Researcher: What is the target?

Modeller: Signal peptidase I from Alteromonas, possibly just one domain of it. Enzymes of this family cut signal peptides from exported proteins.

Researcher: The target sequence is: MSERYDLLFDWQQDRCLNTRVFFVDTWDRELDRNHLMVVDFPIDTGPIRKGDLVIKRVVGMPGEVMTYNSMSIETDTGFQFTSDIRKGAEHIGYTFPERSVLALSNNEYFLAGDLPYSFDSRYWGAINEQHIYGKAYAVF

The starting design, a 66-residue minibinder, is: QRYGYEPKFDEEKLKTDPDYREAKEIFLKKYPNPYPFYSPTGKATIVVVKLKNGKWVELPIYYKKQ

This is the structural model for those sequences.
Amino acid sequence: MSERYDLLFDWQQDRCLNTRVFFVDTWDRELDRNHLMVVDFPIDTGPIRKGDLVIKRVVGMPGEVMTYNSMSIETDTGFQFTSDIRKGAEHIGYTFPERSVLALSNNEYFLAGDLPYSFDSRYWGAINEQHIYGKAYAVF
Amino acid sequence: QRYGYEPKFDEEKLKTDPDYREAKEIFLKKYPNPYPFYSPTGKATIVVVKLKNGKWVELPIYYKKQ
């Protein structure tokens, strides 16, 4: 059905993931760690406008406590994600604290991109599950 | 376009807690252009700052109106 599935293209010069084409299942909102979430963004924040479709990797799951800085993300459940976003932060004039903590509610996720210019939860915090647009799969 | 606004701090703690005031001063000196992007959930991010006496103080950093 054309309303269930979508194709999303990422033509921006500063990619957050290594893939430019994504297949999206908008009826599948069961996201696990390392899945790609598409968010229908509920607010304006930085370069993101309300209603933009944003694709990021799930790094923090509901109920986890995130500890992070500009180079790494860790969870209280032992998961680690290493990604250096200092270049992206410097580009927009932002300096990350050495240590930040964010506790996720039972309906929240923490998202990150893989590449240095990713504008993700390290900047704007958690995403509520009600704003999940669907699950993405990298095509090429 | 510029991103970020001045962080919001707990005004009552600023008036009543000298450790909190020291933590704020240390934070702003080290991060002179601190930016909070608006958060989809409006939750504070907690920044942990070490005081000169070695004590750790938590600073909830709120994003500008969500």

Where is the site?

Modeller: It takes in the target's F41 to G46, the stretch from I92 to E108, and a patch around F119 and Y123 to N128, mixing loop, strand and helix. All the structures and binding outcomes here are computed; none is measured.

Researcher: Take each mutant against the reference, meaning the best design so far, with every swap in the binder. Quick check on V47F: predicted gain, loss, or wash?

Modeller: A wash. V47, in the binder's first strand, rests against target P97. Phenylalanine keeps that contact and reaches target S100 too, so there seems to be room for a ring but little reward. The starting design stays the reference.

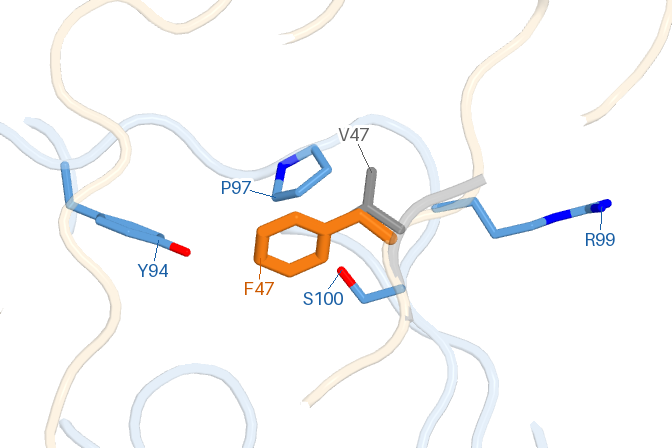
V47F near target P97 and S100, with the old side chain gray, the new one orange and target residues blue. Throughout, dashed lines are the polar contacts of just the one model drawn; the text goes by what most predictions agree on, which may be fewer bonds.

Researcher: Does P40E+K43N give the target a stronger predicted partner?

Modeller: No, a weaker one, with no dependable placement. Both are loop positions. Binder P40 nestles among target F41, P42, I43, W124 and I127, a greasy pocket ill suited to a charge. Binder K43 forms a salt bridge with target E108 and hydrogen bonds to S105 and the A103 backbone. Asparagine is shorter and neutral, so either swap could be responsible.

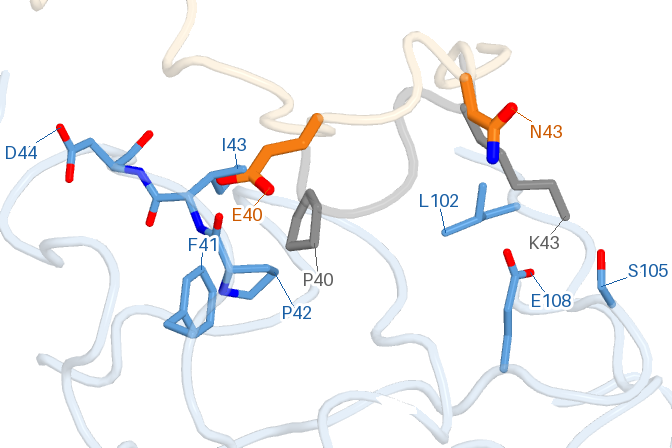
P40E+K43N laid onto the reference pose, near target F41, I43, S105 and E108.

Researcher: Is the K43E mutant expected to hold the target more tightly?

Modeller: Seemingly not; its grip loosens sharply, and its position becomes uncertain. Glutamate would put a negative charge beside target E108 and cannot donate the lysine's hydrogen bonds, which likely explains the loss.

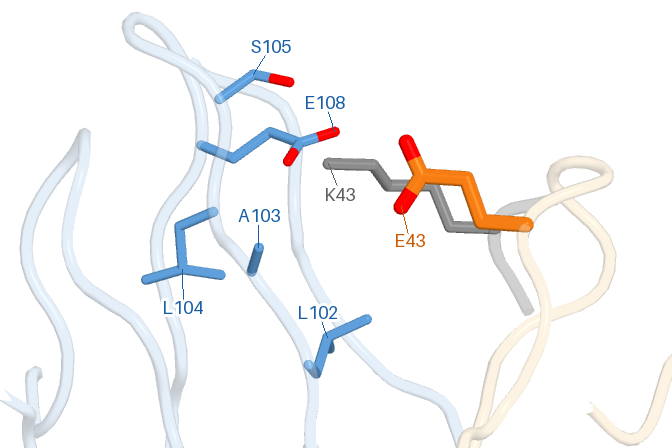
K43E laid onto the reference pose, near target A103, S105 and E108.

Researcher: T41Y+V48E: gain, loss, or wash in the prediction?

Modeller: A loss, with no reliable binding arrangement. Binder T41 is a small loop residue against target A126. Binder V48 pairs backbone to backbone with target R99 and leans on that residue. Tyrosine may crowd the loop, or glutamate may suit the strand less than valine; the pair can't tell us which.

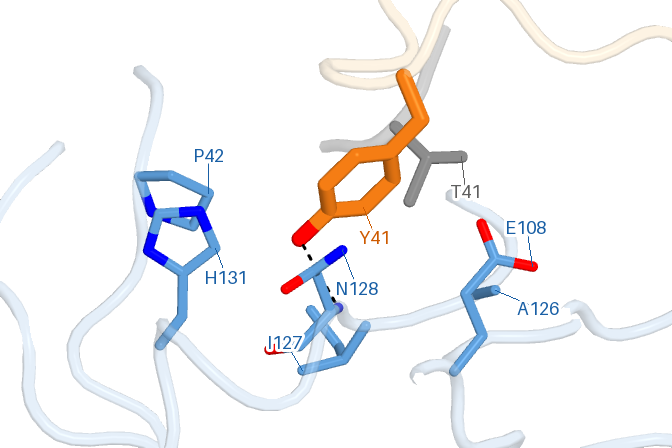
The T41Y swap near target P42, A126 and N128.

Researcher: Would P40Y+K43R make a stronger partner in the model?

Modeller: No, a much weaker one, and it doesn't dock convincingly. Arginine keeps the positive charge near target E108, so charge alone cannot secure this mutant. Tyrosine may overfill the proline's pocket, or arginine may fit the lysine's hydrogen bonds poorly.

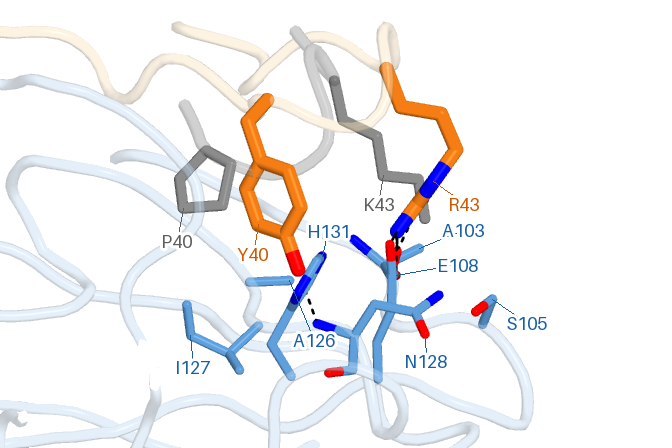
P40Y+K43R with target S105, E108, A126 and I127.

Researcher: Does Y35V tighten the predicted hold?

Modeller: Seemingly not; the grip stays similar. Binder Y35, in a loop, only grazes target Y94. Valine sits more fully against it, while binder Y3 loses touch with target I92. The ring at 35 looks dispensable, but the reference is unchanged.

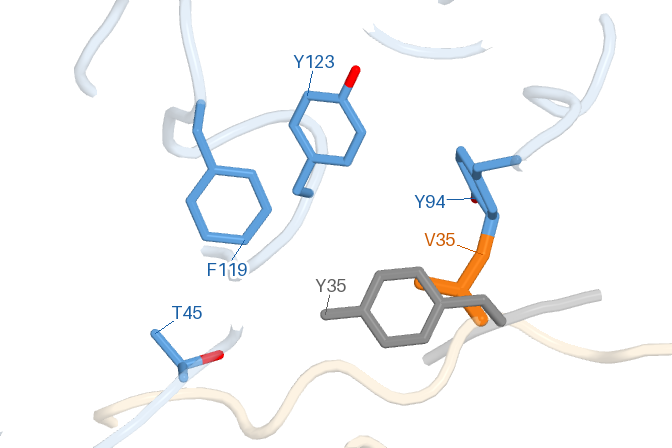
Y35V near target Y94, F119 and Y123.

Researcher: Is F37Y+K43D a computed gain, loss, or wash?

Modeller: A large loss, leaving no trustworthy pose. Binder F37 reaches from its loop to target G46, I92, F119 and Y123, a largely nonpolar setting where a hydroxyl could be costly. But aspartate at 43 repeats the charge reversal of K43E, which could suffice, so F37Y can't be judged separately.

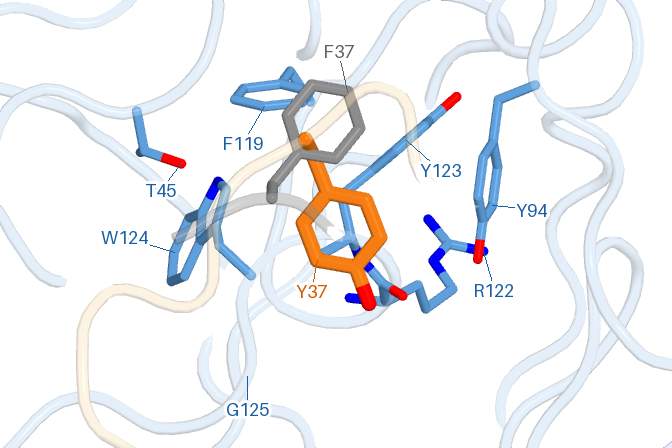
The F37Y swap laid onto the reference pose, near target F119, Y123 and W124.

Researcher: Is Y3F predicted to be a stronger partner?

Modeller: No, an equivalent one. Binder Y3, in the loop near the N-terminus, touches target G46 and I92. Phenylalanine makes no lasting contact, while binder K43 picks up target L102. The tyrosine's contacts appear peripheral, and the reference stands.

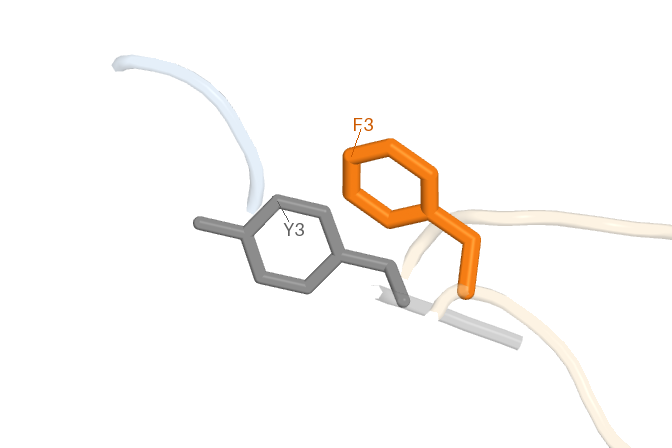
Y3F with the old binder laid onto the new pose and no target residue close enough to draw.

Researcher: Should we expect T41R+V47L to hold on more tightly?

Modeller: Seemingly not; the grip is far looser, and the model can't settle on a placement. Binder position 47, beside target P97, already tolerates phenylalanine. That casts suspicion on the long, charged arginine replacing threonine against target A126, though leucine isn't cleared.

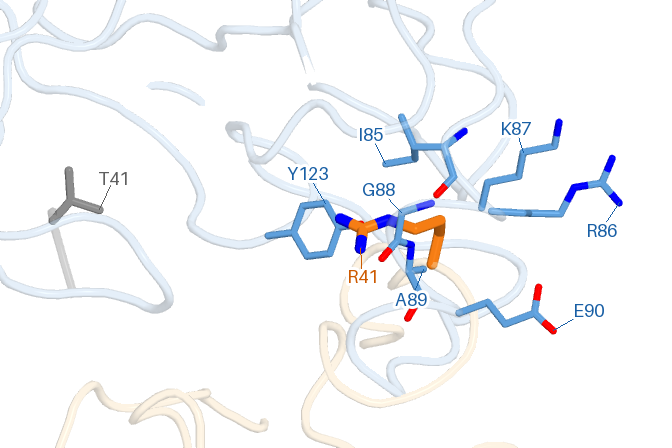
The T41R swap laid onto the reference pose, near target R86, E90 and Y123.

Researcher: Quick check on Y38P: predicted gain, loss, or wash?

Modeller: A gain, and it becomes the reference. Binder Y38 holds target T45 through a backbone hydrogen bond. Proline keeps that bond and also settles against T45, although binder Y3 leaves target I92. Proline restricts the backbone, so it may hold this loop in a shape suited to binding.

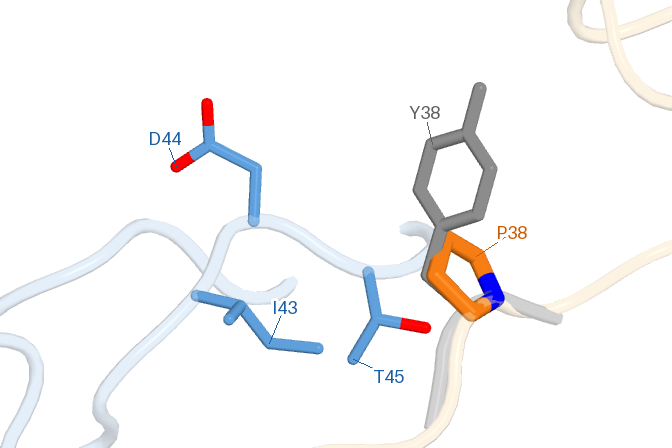
Y38P beside target I43, D44 and T45.

Researcher: Does Y31N offer a stronger partner than that new reference, by prediction?

Modeller: No, an equivalent one. Binder Y31, in the loop after the second helix, lies along target T95, F96 and P97 and hydrogen-bonds to the E98 backbone. Asparagine retains only the T95 contact, but binder F27 now meets target P97, perhaps compensating. The swap isn't carried forward.

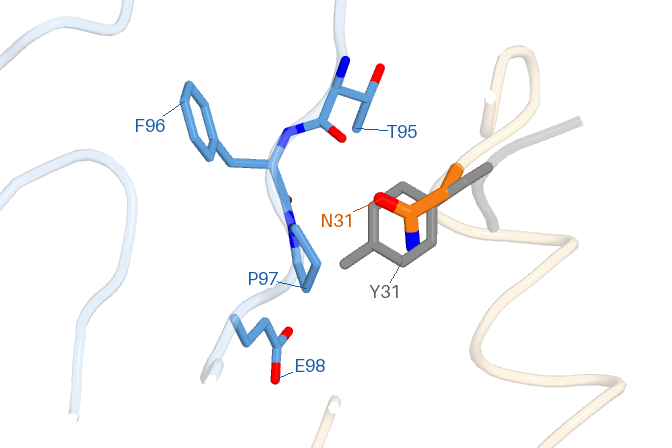
Y31N beside target T95, F96, P97 and E98.

Researcher: Is the modelled grip tighter with Y31I+P40E?

Modeller: Seemingly not; it loosens greatly, with no credible docked position. Since the binder can spare the tyrosine at 31, the likelier cause is glutamate in the hydrophobic pocket by target F41 and W124. Isoleucine isn't tested alone, so that remains an inference.

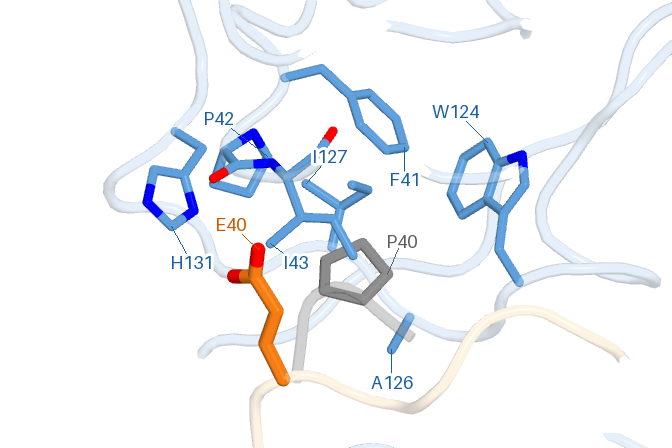
The P40E swap laid onto the reference pose, among target F41, I43, W124 and I127.

Researcher: Y31N+P34R: computed gain, loss, or wash?

Modeller: A large gain, making this the reference. Binder P34, in the same loop as 31, has no steady contact, whereas arginine lies against target G93 and Y94. Binder N31 now touches target Y94 and T95 and hydrogen-bonds to the T95 backbone. Binder K30 gains a backbone hydrogen bond to T95, while binder T41 loses a contact with target E108.

Researcher: Which swap is responsible?

Modeller: Y31N alone is a predicted wash, so P34R matters, but it may need the asparagine. Removing proline plausibly lets the loop settle along the target's backbone, with arginine's long side chain covering Y94.

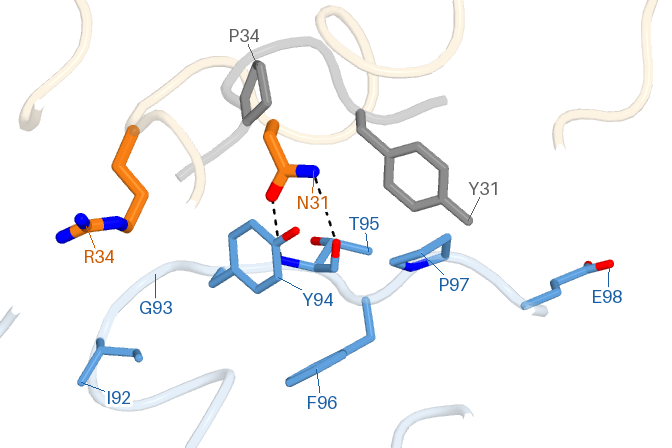
Y31N+P34R along target G93, Y94 and T95.

Researcher: Does K30Y+T45I give the target a stronger predicted partner?

Modeller: No, a far weaker one. Tyrosine at 30, in the binder's second helix, keeps the backbone bond to target T95 and adds contact there. Binder T45, in the first strand, skims target Y68 and S100 to L102; isoleucine also brushes Y123 to G125. Binder Y3 gains target G46, but binder P36 and F37 both lose target Y94. Added bulk may shift the loop, though neither swap is isolated.

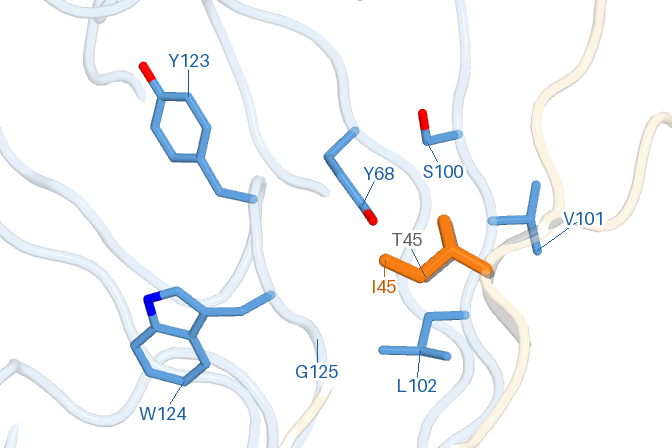
The T45I swap near target Y68, V101, L102 and W124.

Researcher: Is N31Y+T45S expected to hold on more tightly?

Modeller: Seemingly not; the grip slackens greatly. The restored tyrosine regains its contacts from target F96 to E98, but binder residues 30 and 31 lose their hydrogen bonds to target T95. Binder R34 trades target G93 for P97 and a hydrogen bond to Y94, and binder P36 leaves Y94. This suggests N31 supports the rearranged loop, although serine at 45, still only lightly touching the target, could contribute.

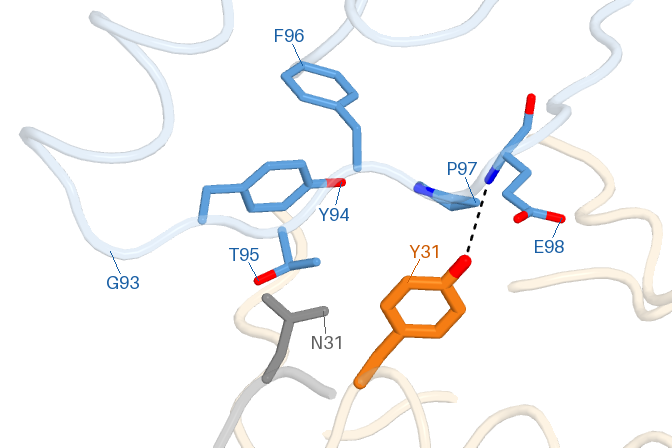
The N31Y swap along target Y94, T95, P97 and E98.

Researcher: T41W: gain, loss, or wash in the model?

Modeller: A large loss, with no well-defined complex. Tryptophan alone replaces the binder's threonine against target A126. The spot probably lacks room for a large side chain, which also fits the mutants carrying tyrosine or arginine there.

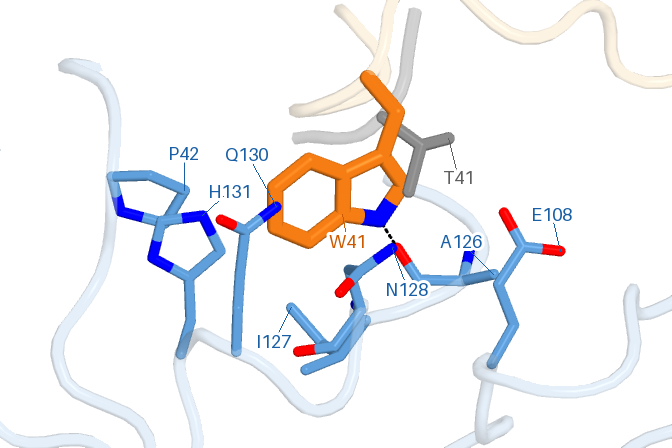
T41W near target P42, A126, N128 and H131.

Researcher: Would R34L+P40L be a stronger partner, as computed?

Modeller: No, a much weaker one. Leucine at 34 keeps target Y94 but loses G93. Leucine at 40 stays in the pocket but misses target P42. Binder P38 and S39 lose their hydrogen bonds to target T45 and the W124 backbone, and binder F37 leaves target G46. New contacts from binder Y3 and P38 don't make up for it. Proline may shape the loop in a way leucine cannot, though R34L may share the blame.

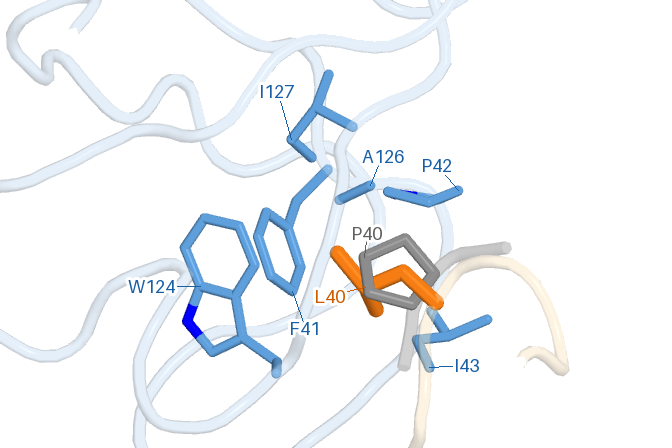
The P40L swap among target F41, P42, I43, W124 and I127.

Researcher: Which design comes out best overall?

Modeller: The one carrying Y31N+P34R+Y38P. It is predicted to bind far better than the start, with a confidently modelled interface.

Its sequence is: QRYGYEPKFDEEKLKTDPDYREAKEIFLKKNPNRYPFPSPTGKATIVVVKLKNGKWVELPIYYKKQ

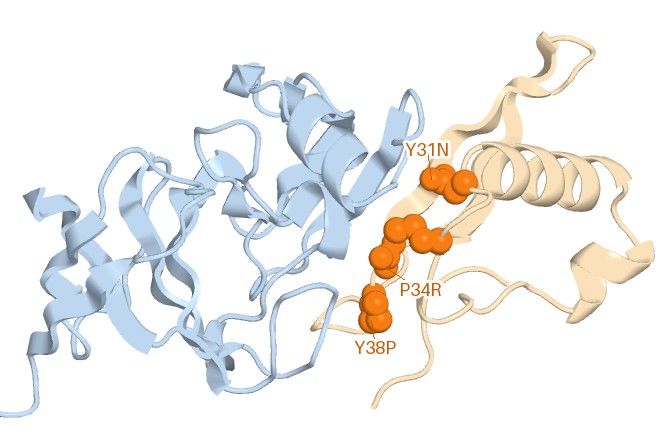
The whole final complex, with the target pale blue, the binder pale orange and side chains that differ from the start as orange spheres.

Researcher: So what does this target want from a binder?

Modeller: The predictions favor a closely fitted loop followed by a strand. In the binder, that means lysine at 43 for target E108, S105 and A103, a small residue like threonine at 41, and proline at 38 beside target T45. Asparagine at 31 with arginine at 34 suits target G93 to T95. Binder P40 and F37 occupy hydrophobic patches and look worth keeping, though neither is swapped alone. Binder I46 and V48 pair with the backbone of target V101 and R99, a job suited to strand-forming residues.

Binder positions 3, 35 and 47 tolerate the single swaps tried, without predicted benefit. The predictions argue against negative charge at 43 and bulk at 41 and, less directly, against replacing P40 or pulling the loop away from target Y94 and T95.